The target is a putative elongation factor 1 gamma homolog from the yeast Saccharomyces cerevisiae, and the sequence here may be a single domain of it. Its site combines mostly hydrophobic side chains from helices with loops that offer charged residues, further nonpolar surface and exposed backbone.

Target sequence: MSDGTLFTDLKERKLIRTIVPRGLVRSLKLDVKLADPSDAQQLYEREFPLRKYPTFVGPHDEWTLTEAMAIDYYLIHLSSDKEAVRQLLGPEGDFKTRADILRWESLSNSDFLNEVCEVFFPLIGVKPYNATEFKAARENVDTIVSLYEKRLKKQQYLVCDDHETLADLISAAAFSLGFISFFDETWRSKHPEVTRWFNRVIKSRFFEGEFESFKMCETEMQPIK

Starting minibinder, 63 residues: NPFSKFSLASAKSLLDYFEFMYDGDDDSERTFYLGGDPDNPVTLTVKELIEKLREVIAKKEAQ

The two are predicted to dock like this:
């Protein structure tokens, strides 16, 4: 019996918030179908009026779930690999570890990714360039990155020293937009702990199939002014 | 070619991004505001975008 359907964007594009749940489905060998809305258009349009990704429908179409962080949480708990569950979500009863995982997920999925997109979209030409907004976004990104650099000076991963959690997966997915476009060699030399961490995390078994074609930029992109 | 003002580095990174983001037969359209002019957007499919980026890269590498 299928455990449900994970909807991604059309043609299985790698939208940032879809990277982690796809990797989880593959690496944890979940009985979850990967689909796009064209596979079940009437159901998708009825149940998900915001038209965002990812979304999830449980077995027999009896239950739906939105919000990437919530979907990741649910998908992990579908796994029979209980060691992976404890690793990714933190041990049961360890409220401080679980809160720390959640805080990095929330920061990465909201404030950080939003500011990265404010830089990224003008760079790729899908949003008009505005010099004041672009400069502010670049500054905000670097301010937020400083929190990651500070934590990663103390330990190899955001929450633990010896293994990745969901915090690292969600954060690395968000950082990938920066590394492909404006976290260039100069930027990376100024942020060695984040860079080392990112290179480690994208090789995680939980990113099965997601980063094989990924390339960091050598020189930051420039918006067309 | 609408991407002719992109540097070689920017054109390569943009191509890498589209190759990372899209596979196969993706025919999604994208709107570009080249030069920051909202009154003169360019709309291309991903396939057309990739073709034009490869043209720009090849031309700049030949210089």
């Amino acid at each position: 019996m299928s455990d449900g359907t994970l909807f991604t964007d059309l043609k299985e594009r790698k939208l940032i918030r879809t990277i982690v749940p796809r990797g989880l489905v593959r690496s944890l060998k979940l009985d979850v179908k990967l689909a796009d809305p064209s596979d079940a258009q009437q159901l998708y349009e009825r149940e998900f009026p915001l038209r965002k990704y990812p979304t999830f429908v449980g077995p027999h179409d009896e239950w739906t779930l939105t919000e990437a962080m919530a979907i990741d949480y649910y998908l992990i708990h579908l796994s029979s690999d209980k060691e992976a569950v404890r690793q990714l979500l933190g041990p049961e009863g360890d409220f401080k570890t679980r809160a720390d995982i959640l805080r990095w997920e929330s920061l990465s999925n909201s404030d950080f990714l939003n500011e990265v997109c404010e830089v990224f979209f003008p760079l790729i030409g899908v949003k008009p360039y505005n010099a004041t907004e672009f400069k502010a976004a670049r500054e905000n990104v670097d301010t937020i990155v400083s929190l990651y650099e500070k934590r990663l000076k103390k330990q190899q991963y955001l929450v633990c020293d010896d293994h990745e959690t969901l915090a690292d997966l969600i954060s690395a997915a968000a950082f990938s937009l920066g590394f492909i476009s404006f976290f260039d060699e100069t930027w990376r030399s100024k942020h060695p702990e984040v860079t080392r961490w990112f290179n480690r995390v994208i090789k995680s078994r939980f990113f099965e199939g997601e980063f094989e074609s990924f390339k960091m930029c050598e020189t930051e992109m420039q918006p067309i002014k | 070619n609408p991407f002719s003002k992109f540097s070689l580095a920017s054109a390569k990174s943009l191509l890498d991004y589209f190759e990372f983001m899209y596979d196969g037969d993706d025919d999604s359209e994208r709107t570009f505001y080249l030069g920051g002019d909202p009154d003169n957007p360019v709309t291309l499919t991903v396939k057309e975008l990739i073709e034009k980026l490869r043209e720009v890269i090849a031309k700049k590498e030949a210089q």

Nothing here is measured in a binding experiment; both structures and outcomes come from a prediction model. Each round makes substitutions in the template, the best design so far, and is compared with it.

Q: Round 1 changes binder serine 10 to asparagine, methionine 21 to tryptophan and serine 28 to alanine. Ser10 touches target Met221 and hydrogen-bonds to the Gln222 backbone, Met21 lies against target Lys14 and Leu15, and Ser28 hydrogen-bonds to target Arg13. What happens?

A: The set is predicted to weaken binding, so the template stays. Trp21 reaches many target residues, including Ile16, Ile19, Leu177, Ile180 and Phe214, while binder Phe20 loses Ile180. Asn10 keeps its hydrogen bond and Ala28 does not. The large ring may crowd its neighbor, but no single substitution can be blamed.

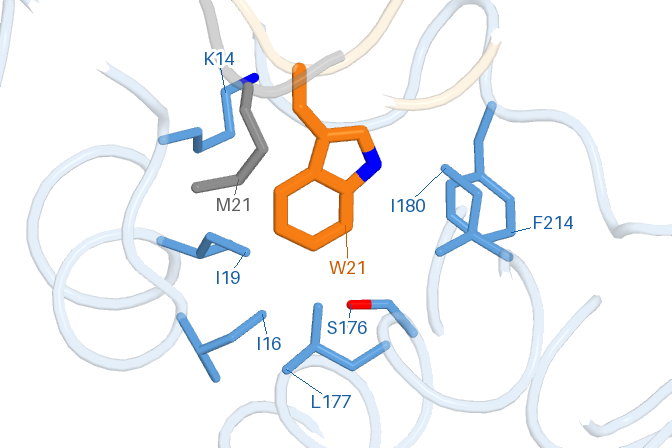
Methionine 21 to tryptophan near target Lys14, Ile19, Leu177 and Ile180, with the old side chain gray, the new one orange and target residues blue. In every panel, a dashed line is a polar contact in that particular model; the discussion ignores those that don't recur across predictions.

Q: Round 2 changes tyrosine 17 to valine, tyrosine 33 to glutamine and leucine 34 to phenylalanine. Tyr17, in the binder's first helix, meets target Phe120, Ile124 and Ile180. In a binder loop, Tyr33 covers target Val126 to Pro128, and Leu34 grazes target Ile224. How does the variant fare?

A: Predicted binding is about the same, and the template stands. Val17 still reaches target Phe120 and Ile180, Gln33 retains only a backbone hydrogen bond with target Gly125, and Phe34 settles against that glycine. Gains may offset losses.

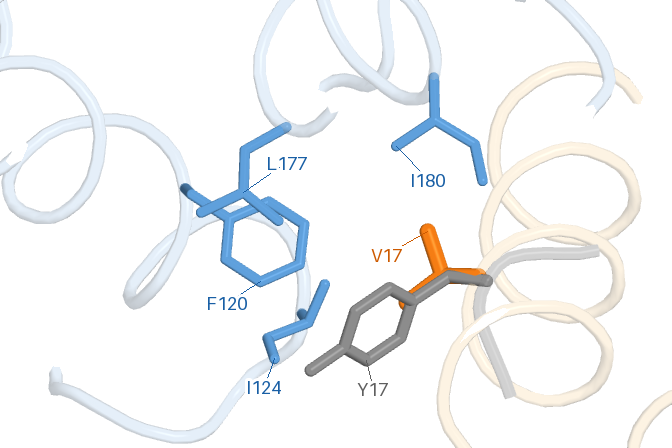
Tyrosine 17 to valine, with target Phe120, Ile124, Leu177 and Ile180.

Q: Binder Tyr22 rests on target Arg13, and Leu34 skims target Ile224. What comes of changing tyrosine 22 to aspartate and leucine 34 to phenylalanine in round 3?

A: This pair is predicted to weaken binding and is dropped. The binder cannot be placed reliably, so its new contacts are unknown. Since Phe34 is tolerated in round 2, suspicion falls on position 22, where a flat ring may suit the arginine better than a short acid does.

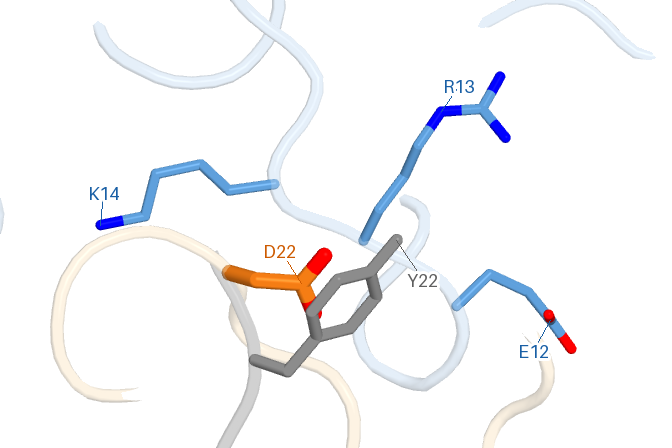
Tyrosine 22 to aspartate, with target Glu12, Arg13 and Lys14.

Q: Round 4 changes lysine 5 to valine, methionine 21 to glutamate and phenylalanine 32 to serine. Lys5 brushes target Ile224, Met21 meets target Lys14 and Leu15, and Phe32, on a binder strand, covers target Ile124 to Val126. What is the effect?

A: The three are predicted to weaken binding greatly, and none is kept. The modelled placement is too uncertain to read contacts from. A charge near the hydrophobic patch and the loss of an aromatic ring are both plausible costs.

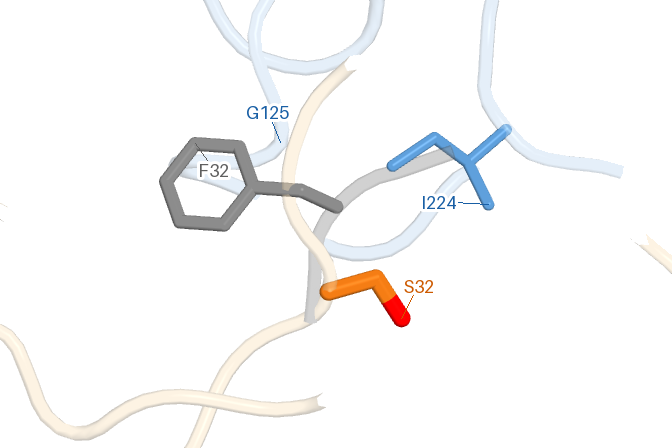
Phenylalanine 32 to serine, with the old binder laid onto the new pose beside target Gly125 and Ile224.

Q: Round 5 changes lysine 5 to serine, arginine 30 to valine and isoleucine 50 to lysine. Lys5 grazes target Ile224, Arg30 sits near the like charge of target Arg13, and Ile50, in the second helix, has no lasting target contact. Which way does binding move?

A: It is predicted to weaken, and the template holds. Ser5 and Val30 only brush target Lys225 and Val126, respectively, and Lys50 stays off the interface. Removing a repulsion should be favorable, so the cost may lie elsewhere, perhaps in lysine disturbing the binder's own packing.

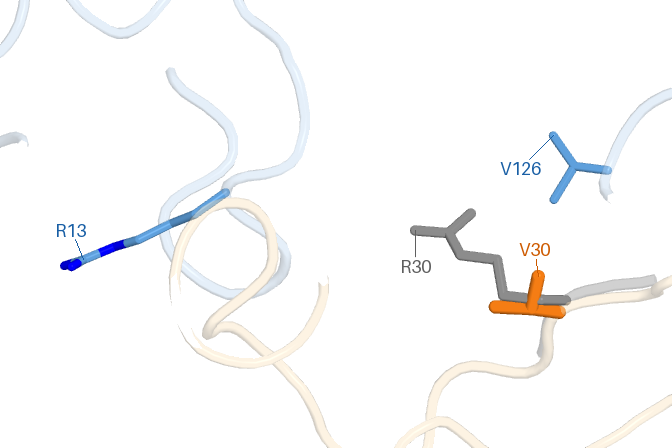
Arginine 30 to valine, with target Arg13 and Val126.

Q: Binder Asp27, in a loop, forms a salt bridge with target Lys11. What if round 6 changes aspartate 27 to tyrosine?

A: Predicted binding hardly moves, and the substitution is not adopted. Tyr27 makes only glancing contact with Lys11, while binder Tyr22 gains a hydrogen bond to the target Glu12 backbone. The salt bridge seems dispensable, as ion pairs exposed to water often are.

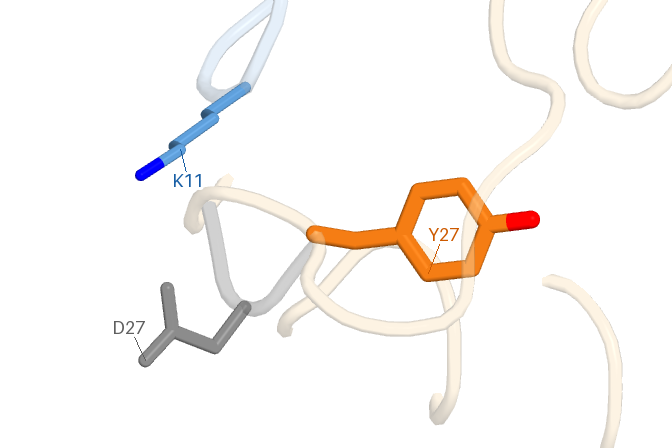
Aspartate 27 to tyrosine, with target Lys11.

Q: Round 7 changes leucine 14 to alanine, phenylalanine 20 to tryptophan and methionine 21 to alanine, all in the first helix. Leu14 touches target Ile124 and Met221; Phe20 touches target Lys14, Ile180, Phe211 and Phe214; Met21 touches target Lys14 and Leu15. What results?

A: Together they are predicted to strengthen binding, and this variant becomes the template. Ala14 still meets target Met221, Trp20 lies against target Lys14, Ile180 and Phe214, and Ala21 preserves a backbone hydrogen bond with Lys14. A large ring at 20 may fit best beside a small residue at 21, which would agree with rounds 1 and 4, though no substitution is isolated.

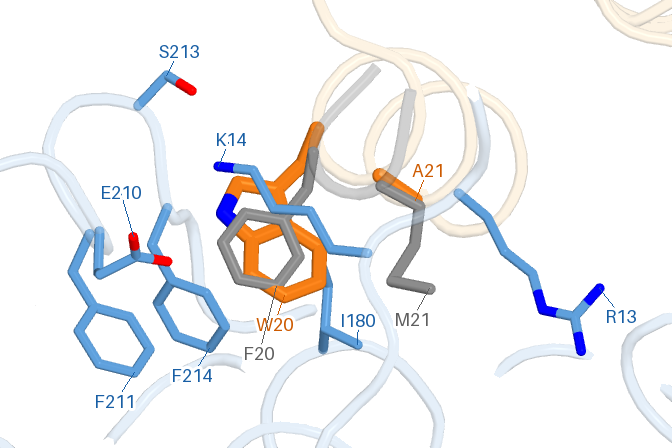
Phenylalanine 20 to tryptophan and methionine 21 to alanine, with target residues including Lys14, Ile180, Phe211 and Phe214.

Q: Binder Tyr22 now rests on target Glu12 and Arg13, while Tyr33 touches target Val126 and pairs with the Gly125 backbone. How does round 8, tyrosine 22 to tryptophan with tyrosine 33 to threonine, turn out?

A: It is predicted to weaken binding sharply, so both tyrosines stay. Trp22 keeps the same partners, but Thr33 loses the backbone hydrogen bond and scarcely reaches the target. Release of this loop is a likely cause, although the bulkier Trp22 may contribute.

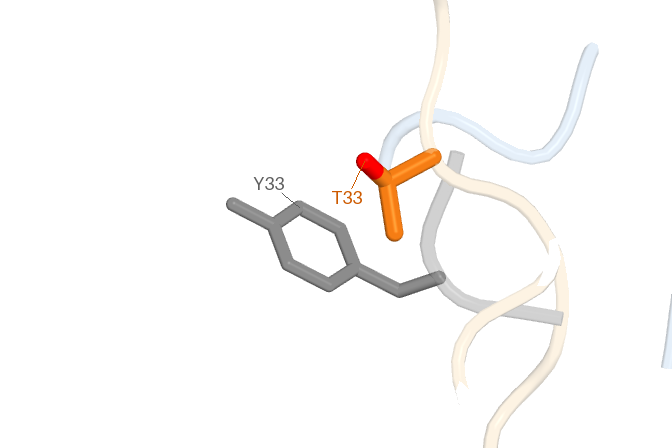
Tyrosine 33 to threonine, with the old binder laid onto the new pose and no target residue drawn.

Q: In this template, the binder's loop residue Ser28 has no persistent target contact. What does serine 28 to glutamine do in round 9?

A: This one substitution is predicted to strengthen binding greatly, and it enters the template. Gln28 has no persistent contact either. Elsewhere, contacts are traded: binder Lys5 gains target Ile224 as Phe3 loses it, and Ser10 takes up a hydrogen bond to target Gln222 as Ser7 gives one up. The contacts do not explain so large a gain; an effect on loop shape is one possibility.

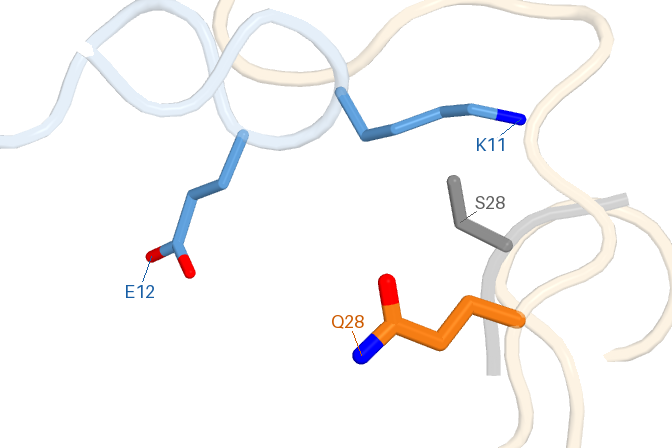
Serine 28 to glutamine, with target Lys11 and Glu12.

Q: Round 10 changes aspartate 23 to glycine and arginine 30 to valine. Asp23 touches target Lys11 and shares a backbone hydrogen bond with it, and Arg30 now forms a salt bridge with target Glu12. What follows?

A: Binding is predicted to strengthen, and both substitutions are carried forward. Gly23 and Val30 only skim target Glu12 and Val126, respectively, but binder Tyr22 gains a hydrogen bond to target Arg13, Tyr17 reaches target Leu177, and Phe6 meets target Ile124. Flexible glycine may let the loop settle, though the credit cannot be divided.

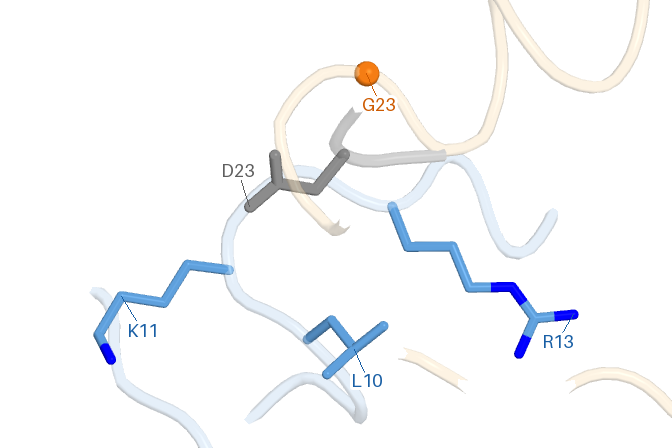
Aspartate 23 to glycine, with target Leu10, Lys11 and Arg13.

Q: Binder Gly35 grazes target Ile224 and Lys225, and Lys59, in the second helix, has no regular partner on the target. What about glycine 35 to serine with lysine 59 to glutamate in round 11?

A: Predicted binding is essentially unchanged, and so the template stays. Neither new residue holds a target contact, which probably explains the indifference.

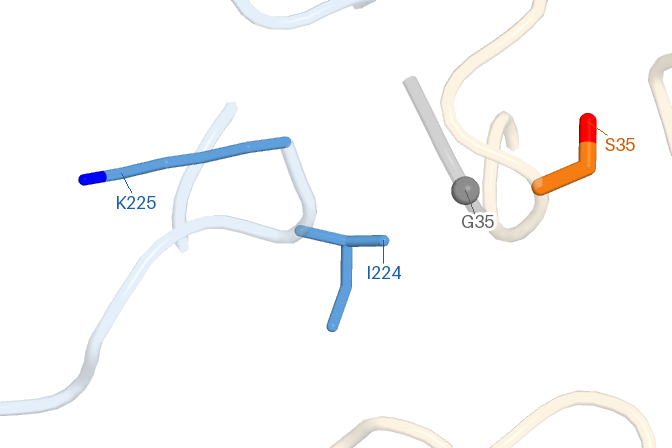
Glycine 35 to serine, with target Ile224 and Lys225.

Q: Round 12 changes tyrosine 17 to phenylalanine and tyrosine 33 to leucine. Tyr17 sits among target Phe120, Ile124, Leu177 and Ile180, and Tyr33 lies along target Val126 to Pro128. How does binding respond?

A: The pair is predicted to weaken binding and is set aside. Both new residues keep the same partners, including the Gly125 hydrogen bond, so their contacts do not explain the result. Losing both tyrosines is tolerated in round 2, on an earlier template, which argues against simply blaming the missing hydroxyls.

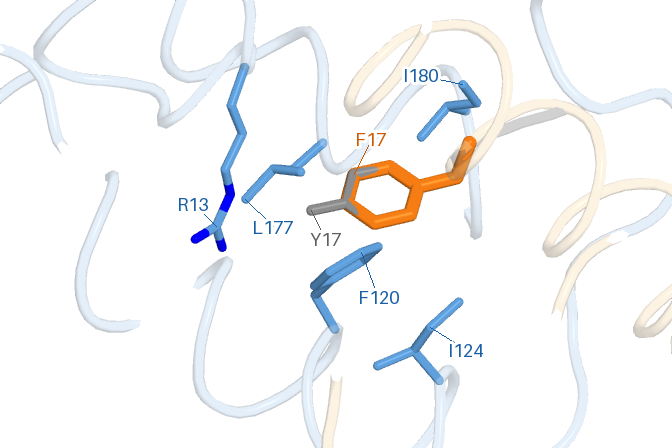
Tyrosine 17 to phenylalanine, with target Arg13, Phe120, Ile124, Leu177 and Ile180.

Q: Binder Phe32 lies over target Gly125 and Val126. What happens with phenylalanine 32 to leucine in round 13?

A: Little changes in predicted binding, and Phe32 is retained. Leu32 touches target Ile124 to Val126 only lightly, suggesting that a smaller hydrophobic side chain suffices here.

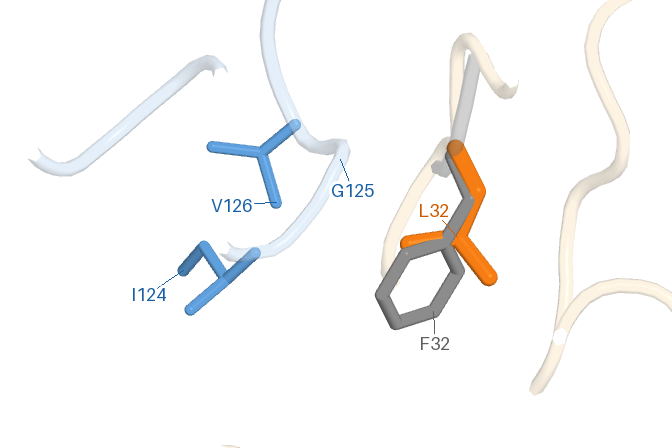
Phenylalanine 32 to leucine, with target Ile124, Gly125 and Val126.

Q: Binder Lys5 leans on target Ile224. Where does lysine 5 to arginine lead in round 14?

A: Binding is predicted to stay about level, so Lys5 remains. Arg5 keeps Ile224 and adds a hydrogen bond to the target Lys225 backbone. At the end of the target chain, mobility and competing water may make that bond worth little.

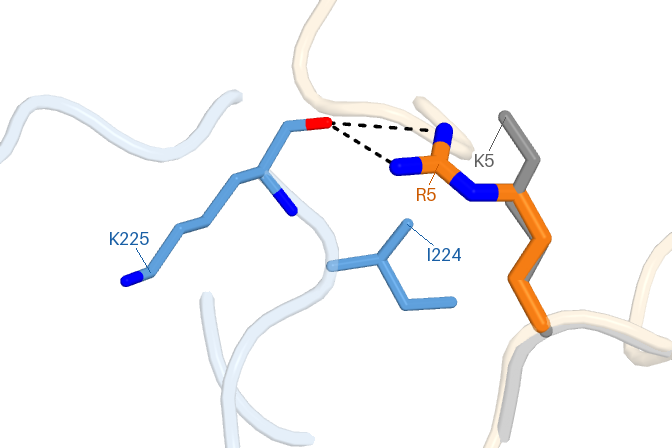
Lysine 5 to arginine, with target Ile224 and Lys225.

Q: Round 15 changes serine 10 to methionine. Ser10, in the first helix, touches target Met221 and hydrogen-bonds to the Gln222 backbone. What is the outcome?

A: The substitution is predicted to weaken binding and is not kept. Met10 spreads over target Met221, Gln222 and Ile224 without the hydrogen bond, while binder Phe6 and Ala9 lose target Ile124 and Thr219, respectively. Bulk may be the trouble, since asparagine retains the bond in round 1 yet also belongs to a less favored variant.

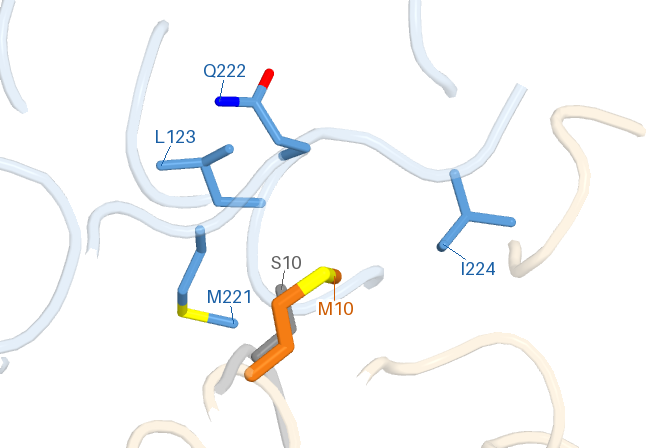
Serine 10 to methionine, with target Leu123, Met221, Gln222 and Ile224.

Q: Binder Gly36, in a loop, just reaches target Ile224 and Lys225. What does round 16, glycine 36 to tyrosine, bring?

A: No clear change in binding is predicted, and the template stands. Tyr36 rests on Lys225, but this contact at the rim seems to add little.

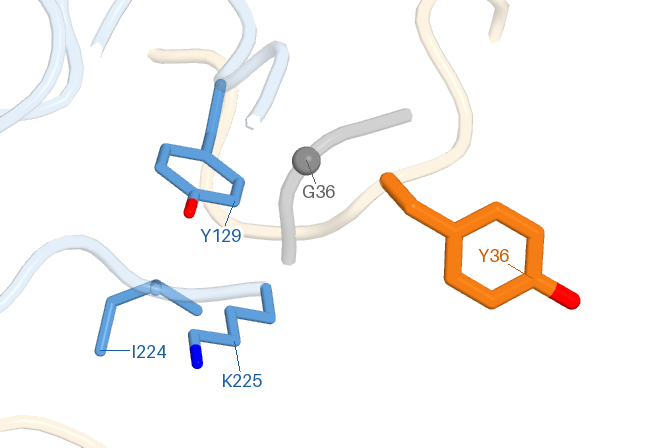
Glycine 36 to tyrosine, with target Tyr129, Ile224 and Lys225.

The best design overall is the template from round 10, predicted to bind far more strongly than the start, with a confidently modelled interface. It carries leucine 14 to alanine, phenylalanine 20 to tryptophan, methionine 21 to alanine, aspartate 23 to glycine, serine 28 to glutamine and arginine 30 to valine.

Final sequence: NPFSKFSLASAKSALDYFEWAYGGDDDQEVTFYLGGDPDNPVTLTVKELIEKLREVIAKKEAQ

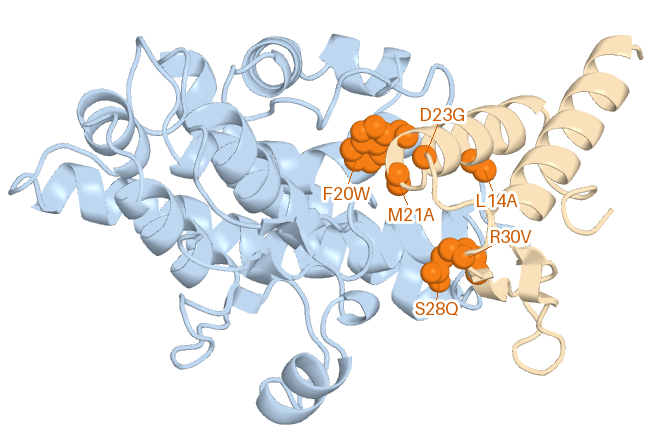
The whole final complex, with the target pale blue, the binder pale orange and side chains that differ from the start as orange spheres.

The predictions favor a binder helix that lays aromatic side chains on the target's hydrophobic patch: Tyr17 against target Phe120, Ile124, Leu177 and Ile180, and Trp20 against target Lys14, Ile19, Phe211 and Phe214. Small residues accompany them, with serine at 10 bonding to the target Gln222 backbone and alanines at 14 and 21, the latter two tested only together with Trp20.

In the binder's loops and strand, they favor Tyr22 on target Arg13, a hydrophobic residue at 32, and Tyr33 along target Val126 to Pro128 with its backbone paired to Gly125. Glutamine at 28, which touches target Leu10 in the final model, gives the clearest single predicted gain, and Gly23 and Val30 help as a pair. The predictions disfavor methionine at 10 and, on the less certain evidence of combined substitutions, bulk or charge at 21, aspartate at 22, serine at 32 and threonine at 33. Extra contacts with the target's terminal Lys225 bring no clear predicted benefit.